# Nanobody variants against a Streptomyces GntR family regulator

The target was a GntR family transcriptional regulator from Streptomyces.

Target sequence: MMSLDRDAMTPLYVQLANVLRERIRNGEVPVGRRLPSQAELEEETGGTVSRRTIKSALELLADEGLVQGVQGKGVFVMALPPAGTNG

Starting nanobody, numbered sequentially along the chain: EVQLVESGGGLVQPGRSLTLSCAASGFPSDSPLTGWYRQAPGKQRELVAAIIGDKLFYIDSVRGRFTISRDNAKNSIYLQMNSLRPEDTALYYCARMGYSPELGEFILYWGQGTQVTVSS

Folding the sequences together gives this model.
Amino acid sequence: MMSLDRDAMTPLYVQLANVLRERIRNGEVPVGRRLPSQAELEEETGGTVSRRTIKSALELLADEGLVQGVQGKGVFVMALPPAGTNG
Amino acid sequence: EVQLVESGGGLVQPGRSLTLSCAASGFPSDSPLTGWYRQAPGKQRELVAAIIGDKLFYIDSVRGRFTISRDNAKNSIYLQMNSLRPEDTALYYCARMGYSPELGEFILYWGQGTQVTVSS
């Protein structure tokens, strides 16, 4: 179960994007595979984030070149995050 | 049974051109994603160029130099690489989405790769 912190300084959509980025980095969702749907992500957060928040997180990852939406099929992992960007 | 076989790699001097080809079999002609990935020594495999629906995608480092195309009649996928640089040295993989009956969903397949080396 995914746990996000509403009271943190980091916006929820950034927190969600960070969780998903780590799942991509560690191979939990391999390159070429589909991420969980928006409904599945809502359920994983226990309903703590809106669909708008999920969309913003996915757009952040897409801007980084990590994922791509494919109409009618879902959002797919396109690449691994760069290894040289330490947290 | 799906199969992707890349060819056209080789050793070339900087500034030269090379065309990679990929024979794809067992895929639907309307695959939602067709592309080329590359992996340089010691680096992660990265997307280079893709056809996603009707849109073309290129990473910034190859935009204007590389062109992806396909010929559905020949089940072939191409990558035209112009103005090659040493940083383009990598193993290049053809990639295509197909339906996996075992997994019940579309997944990305890729082949064994073809080596491109750009060196003086």
């Amino acid at each position: 179960m995914m746990s996000l912190d509403r009271d943190a300084m980091t916006p929820l959509y950034v927190q969600l994007a960070n969780v998903l980025r780590e799942r991509i980095r560690n191979g939990e969702v391999p390159v070429g595979r589909r991420l969980p749907s928006q409904a599945e992500l809502e359920e994983e957060t226990g309903g703590t984030v809106s669909r708008r928040t999920i969309k913003s997180a996915l757009e952040l990852l897409a801007d980084e070149g990590l994922v791509q939406g494919v109409q009618g099929k879902g959002v797919f992992v396109m690449a691994l995050p760069p290894a040289g960007t330490n947290g | 049974e799906v199969q992707l076989v890349e060819s056209g790699g080789g050793l070339v001097q900087p500034g030269r051109s090379l065309t990679l080809s990929c024979a794809a079999s067992g895929f639907p002609s309307d695959s939602p994603l067709t592309g080329w990935y590359r992996q340089a020594p010691g680096k992660q495999r990265e997307l280079v160029a893709a056809i996603i629906g009707d849109k073309l995608f290129y990473i910034d480092s190859v935009r204007g130099r590389f062109t992806i195309s396909r010929d559905n009649a020949k089940n072939s996928i191409y990558l035209q690489m112009n103005s090659l640089r040493p940083e383009d040295t990598a193993l290049y993989y053809c990639a295509r989405m197909g339906y996996s009956p075992e997994l019940g969903e579309f997944i990305l397949y890729w082949g064994q790769g073809t080596q491109v080396t750009v060196s003086s």

All structures and binding effects described here were computed rather than measured, and however plausible, they remain predictions.

## Round 1: p.Ile52Met

Given p.Ile52Met, the binder was predicted to bind the target about as well as before. Ile52, in CDR2, lay against target Gln68, and methionine kept that contact while also reaching target Met78. The added reach of this flexible, nonpolar side chain brought no evident benefit, so Ile52 stayed.

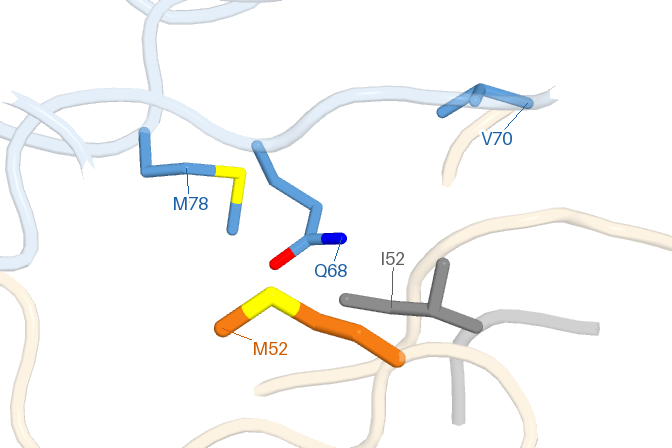
Binder p.Ile52Met near target Gln68, Val70 and Met78, with the old side chain gray, the new one orange and target residues blue. Throughout, dashed lines are the polar contacts of just the one model drawn; the text counts only contacts that most of the models share.

## Round 2: p.Leu103Asp

With p.Leu103Asp swapped in, the binder ended up level with the working design in predicted affinity. Leu103 in CDR3 only grazed target Arg33, whereas aspartate formed a salt bridge with it. The cost of drawing charged groups away from water may have offset the attraction. The mutation was not kept.

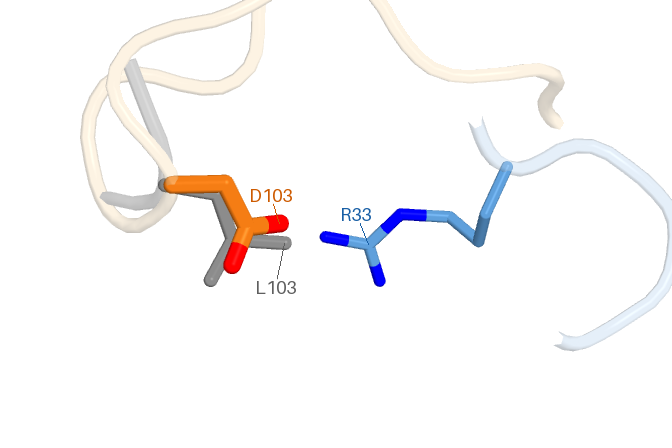
Binder p.Leu103Asp beside target Arg33.

## Round 3: p.Ile52Leu, p.Leu103Met and p.Leu108Thr

For the variant combining p.Ile52Leu, p.Leu103Met and p.Leu108Thr, the computed verdict was impaired binding. In the working design, Ile52 met target Gln68, Leu103 brushed target Arg33, and CDR3 Leu108 rested on target Gly32, their backbones joined by a hydrogen bond. The variant could not be placed reliably on the target, leaving the cause unresolved, and all three mutations were dropped.

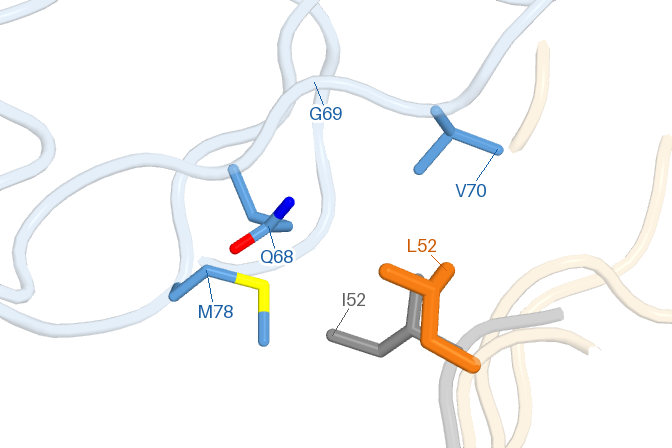
Binder p.Ile52Leu, overlaid on the earlier design's pose, with target Gln68, Gly69, Val70 and Met78.

## Round 4: p.Leu33Val

The binder was altered by p.Leu33Val, and its predicted grip on the target tightened. Leu33 in CDR1 had packed against target Met78, while the shorter valine made only glancing contact with target Val70 and Met78. These contacts did not explain the gain, although a compact, beta-branched residue may have suited the local backbone. Val33 entered the working design.

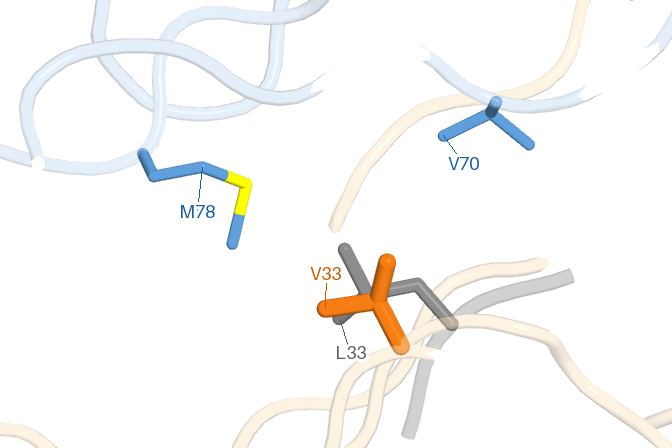
Binder p.Leu33Val near target Val70 and Met78.

## Round 5: p.Phe57Arg

Once edited by p.Phe57Arg, the binder was expected to bind more strongly. Phe57 in CDR2 had no consistent contact with the target. Arginine reached the loop at target Gly65, lying against it and hydrogen bonding to its backbone. A long hydrogen bond donor can engage a backbone carbonyl as phenylalanine cannot, which plausibly accounted for the gain. Arg57 was carried forward.

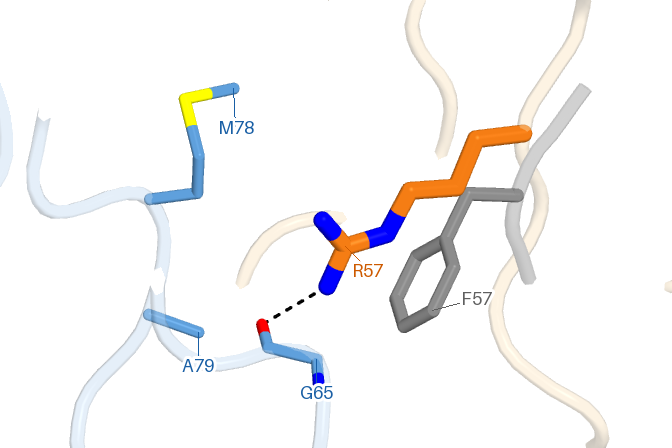
Binder p.Phe57Arg with target Gly65, Met78 and Ala79.

## Round 6: p.Met97Leu

In silico, the affinity of the p.Met97Leu variant was on par with that of the working design. Both side chains at this CDR3 position sat against Val70 and Phe76 on the target's strands. That nonpolar patch apparently accepted either medium-sized hydrophobic residue, and the working design was unchanged.

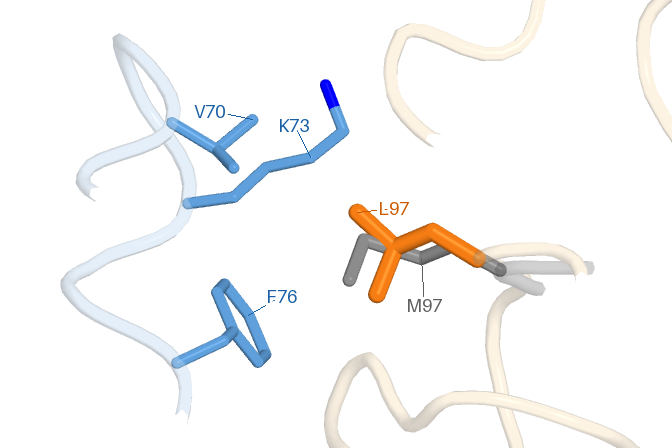
Binder p.Met97Leu near target Val70, Lys73 and Phe76.

## Round 7: p.Ile52Val, p.Phe106Pro and p.Ile107Tyr

Given p.Ile52Val, p.Phe106Pro and p.Ile107Tyr together, the binder was predicted to bind worse. Val52 still met target Gln68. In CDR3, Pro106 kept the contact with target Lys73 and added Phe76, while Tyr107 kept target Arg33 and added Gly32. Binder Tyr37 and Leu103 also gained packing against target Met78 and Arg33, respectively. The broader contacts did not explain the decline. Proline may have strained the loop, but its effect was not isolated, and the set was discarded.

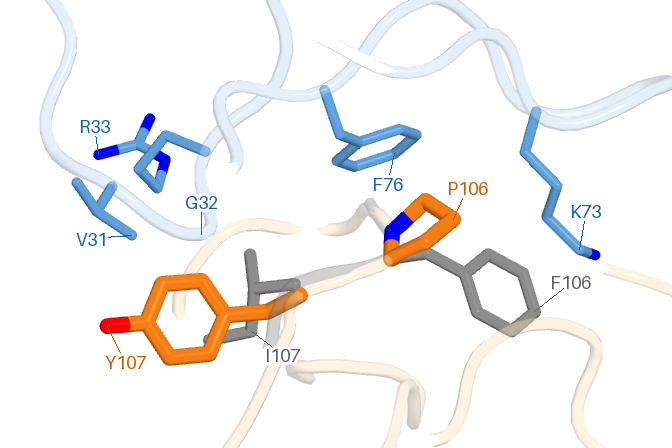
Binder p.Ile107Tyr and p.Phe106Pro with target Val31, Gly32, Arg33, Lys73 and Phe76.

## Round 8: p.Ile52Ser, p.Phe106Pro and p.Ile107Trp

Swapping in p.Ile52Ser, p.Phe106Pro and p.Ile107Trp left a far weaker predicted binder. The original residues had rested against target Gln68, Lys73 and Arg33, respectively, and no dependable binding arrangement emerged for the variant. Lost packing with serine, a backbone constrained by proline or crowding by tryptophan could each have contributed. None was retained.

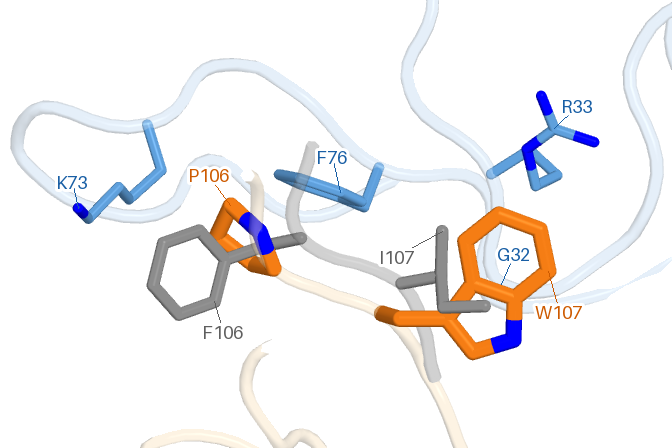
Binder p.Phe106Pro and p.Ile107Trp with target Gly32, Arg33, Lys73 and Phe76.

## Round 9: p.Ile107Val

For p.Ile107Val, the modelled verdict was an equivalent binder. Valine preserved the packing of isoleucine against target Arg33, and binder Leu103 settled against the same arginine. A slightly smaller branched side chain seemed sufficient here but offered no advantage, so Ile107 remained.

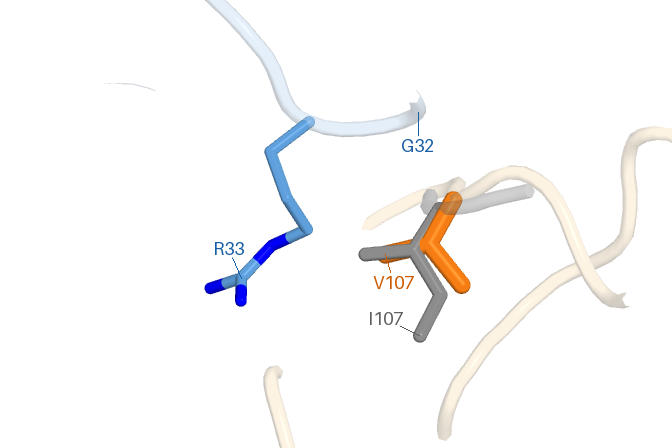
Binder p.Ile107Val beside target Gly32 and Arg33.

## Round 10: p.Leu108His

The binder was altered by p.Leu108His, and its computed hold on the target loosened greatly. Leu108 had supplied both packing and a backbone hydrogen bond at target Gly32, whereas the variant's position on the target was uncertain. Histidine has the same backbone groups, so its polar ring may have fitted too poorly to let the two backbones meet. Leu108 was kept.

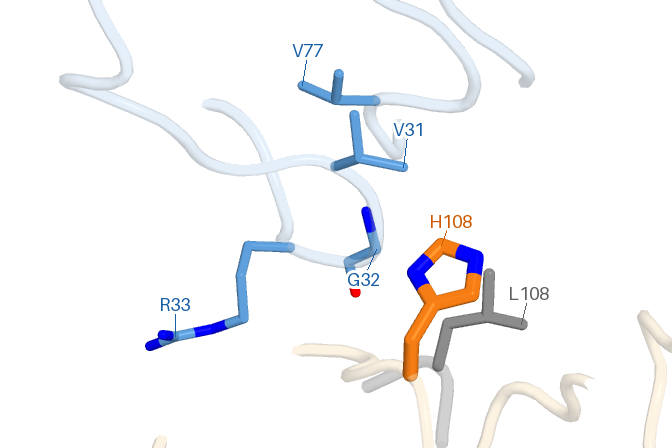
Binder p.Leu108His, overlaid on the earlier design's pose, with target Val31, Gly32, Arg33 and Val77.

## Round 11: p.Glu105Leu

When edited by p.Glu105Leu, the binder was expected to bind much less strongly. Glu105 in CDR3 had formed a salt bridge with target Arg34, and the leucine variant yielded no trustworthy complex. Removing the negative charge beside the target's adjacent Arg33 and Arg34 probably removed an important anchor. The mutation was rejected.

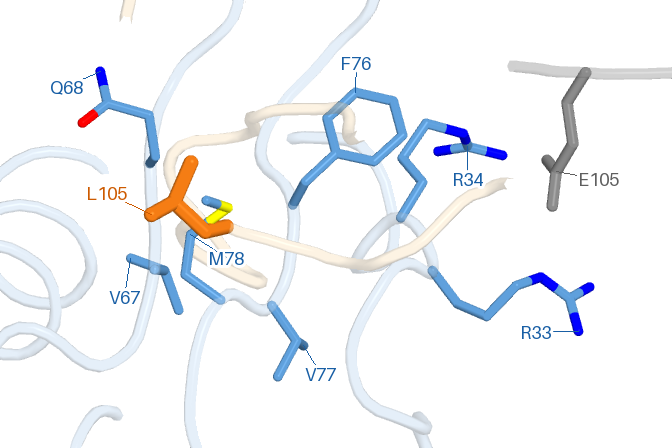
Binder p.Glu105Leu, overlaid on the earlier design's pose, with target residues including Arg33, Arg34 and Phe76.

## Round 12: p.Ile52Tyr, p.Met97Trp and p.Ile107Gln

In silico, the affinity of the variant carrying p.Ile52Tyr, p.Met97Trp and p.Ile107Gln fell far below that of the working design. Ile52 had contacted target Gln68, Met97 target Val70 and Phe76, and Ile107 target Arg33. No reliable contacts could be assigned to their replacements. Two large rings may have crowded the target's strands, or glutamine may have weakened nonpolar packing, but these effects could not be separated. The set was dropped.

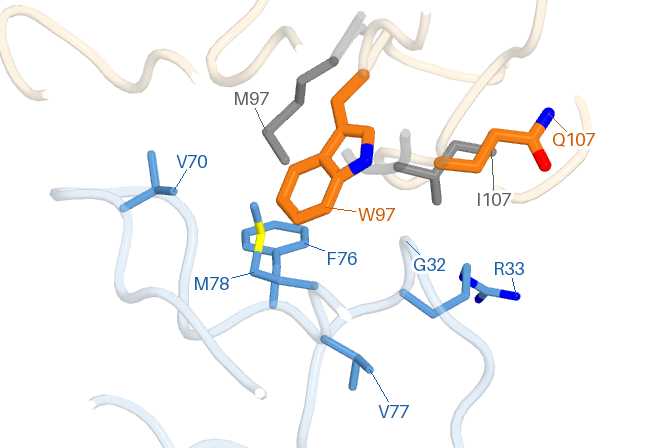
Binder p.Met97Trp and p.Ile107Gln with target residues including Gly32, Arg33, Val70 and Phe76.

## Round 13: p.Ile52Gln

Given p.Ile52Gln alone, the binder was predicted to bind far worse. Glutamine lay against target Gln68 as isoleucine had and added a hydrogen bond to it, so the contacts did not account for the loss. Ordering and partly burying a flexible amide may have cost more than that bond returned. Ile52 stayed.

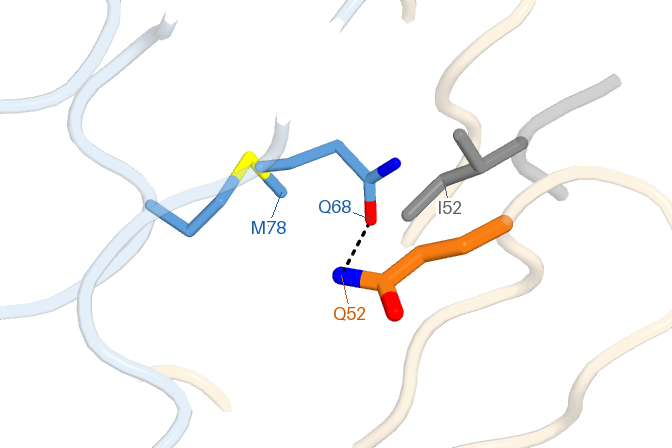
Binder p.Ile52Gln near target Gln68 and Met78.

## Round 14: p.Phe106Tyr

With p.Phe106Tyr swapped in, predicted binding ended up much like that of the working design. Either aromatic ring lay against target Lys73, whose long side chain offers a hydrocarbon surface. The added hydroxyl showed no new interaction with the target, and the mutation was not adopted.

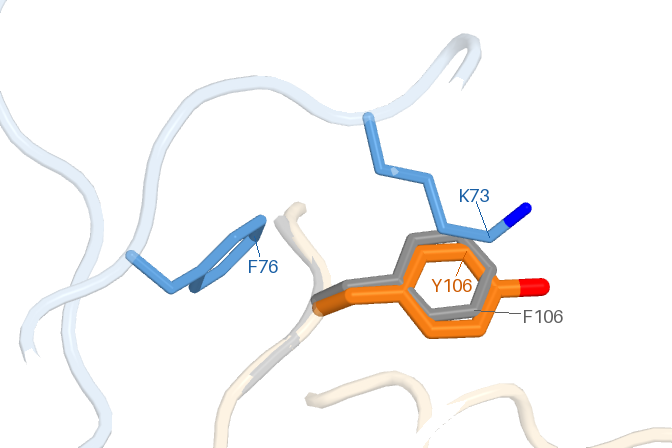
Binder p.Phe106Tyr beside target Lys73 and Phe76.

## Round 15: p.Phe106Arg

For p.Phe106Arg, the computed verdict was an impaired binder. Arginine maintained the packing against target Lys73 but brought a positive charge close to the lysine's own. Repulsion probably outweighed any benefit from new packing between binder Tyr37 and target Met78. Phe106 was retained.

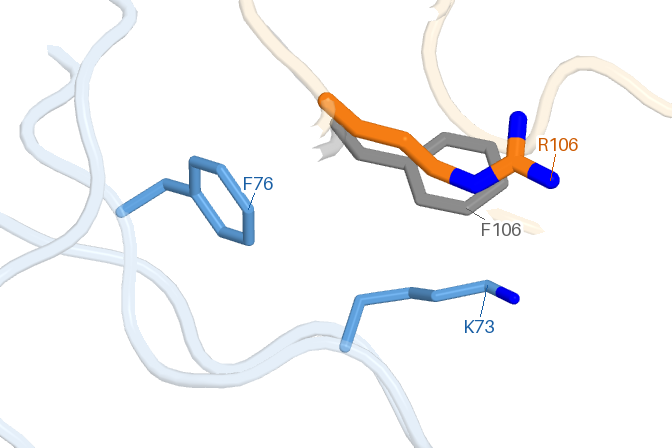
Binder p.Phe106Arg beside target Lys73 and Phe76.

## Round 16: p.Ala50Tyr, p.Ile52His and p.Met97Leu

The binder was altered by p.Ala50Tyr, p.Ile52His and p.Met97Leu, and its predicted grip tightened greatly. Ala50 in CDR2 had made no lasting contact, whereas Tyr50 lay against target Gln68 and Met78 and hydrogen bonded to Gln68. His52 kept the packing at target Gln68 and also hydrogen bonded to it. Leu97 covered target Val70 and Phe76 as methionine had. Elsewhere, binder Val33 and Tyr37 gained packing against target Met78, and binder Leu47 against target Ala79, while Arg57 lost its hold on target Gly65.

Because p.Met97Leu alone had been neutral, the CDR2 pair was the likelier source of the gain, perhaps by combining rigid ring packing with hydrogen bonding. Neither CDR2 mutation was tested alone, however. All three entered the working design.

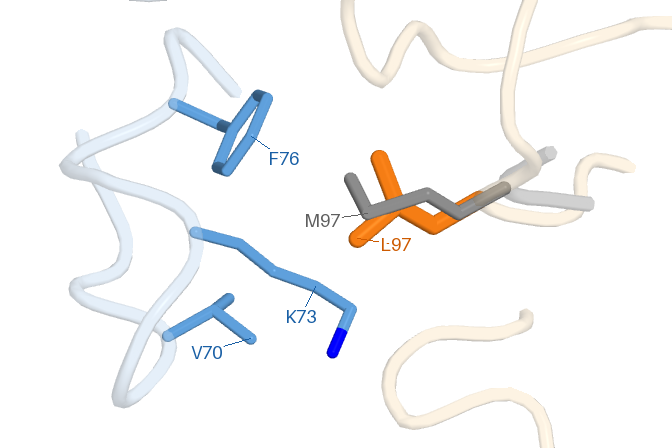
Binder p.Met97Leu with target Val70, Lys73 and Phe76.

## Round 17: p.Leu103Thr, p.Ile107Phe and p.Leu108Asp

Once edited by p.Leu103Thr, p.Ile107Phe and p.Leu108Asp, the binder was expected to bind far less strongly. Leu103 had skimmed target Arg33 and Ile107 had pressed against it, while Leu108 contacted target Gly32 and Met78 and held the backbone hydrogen bond. The variant gave no convincing bound structure. Placing a charge in the nonpolar site of Leu108 was a plausible cause, in line with round 10, but was not isolated. The set was rejected.

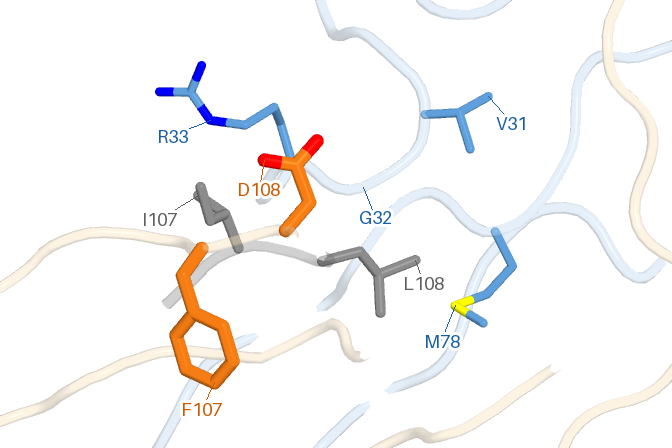
Binder p.Leu108Asp and p.Ile107Phe, overlaid on the earlier design's pose, with target Val31, Gly32, Arg33 and Met78.

## Combined p.Leu33Val, p.Ala50Tyr, p.Ile52His, p.Phe57Arg and p.Met97Leu

The best design overall came from round 16 and carried these five mutations. Its predicted binding was far better than that of the starting nanobody, and its interface was modelled with confidence.

Final sequence: EVQLVESGGGLVQPGRSLTLSCAASGFPSDSPVTGWYRQAPGKQRELVAYIHGDKLRYIDSVRGRFTISRDNAKNSIYLQMNSLRPEDTALYYCARLGYSPELGEFILYWGQGTQVTVSS

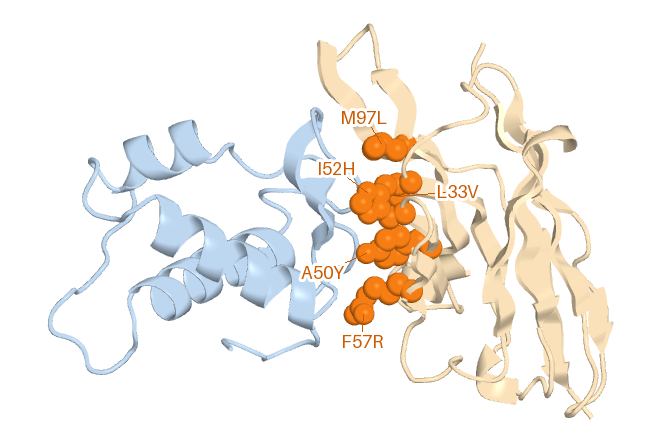
The final complex, with the target pale blue, the binder pale orange and side chains that differ from the start as orange spheres.

## What the predictions favored against this target

At the target loop from Val31 to Arg34, the predictions favored an acidic residue flanked by nonpolar ones in CDR3. Binder Glu105 paired with target Arg34 earlier and Arg33 in the final design. Leu108 provided packing and the backbone bond to target Gly32, position 107 accepted isoleucine or valine against target Arg33, and position 106 suited an uncharged aromatic ring against target Lys73.

Along the target's strands, they favored leucine or methionine at binder position 97 over target Val70 and Phe76, a compact valine at 33, and Tyr50 together with His52 at target Gln68. Arg57 helped when introduced, although its contact did not persist. Several unvaried binder residues completed the interface: Pro32 at target Val70 and Lys73, Tyr37 at Val31 and Met78, Trp110 at Val31, Leu47 at Ala79 and Gln44 at Leu80.

The predictions disfavored replacing the acid at binder position 105 with leucine, a polar or charged residue at 108, a positive charge at 106 and glutamine at 52. Proline at 106, tryptophan at 97 and large rings at 107 appeared only in losing combinations, so the evidence against each was weaker. An added contact or hydrogen bond did not by itself ensure better predicted binding.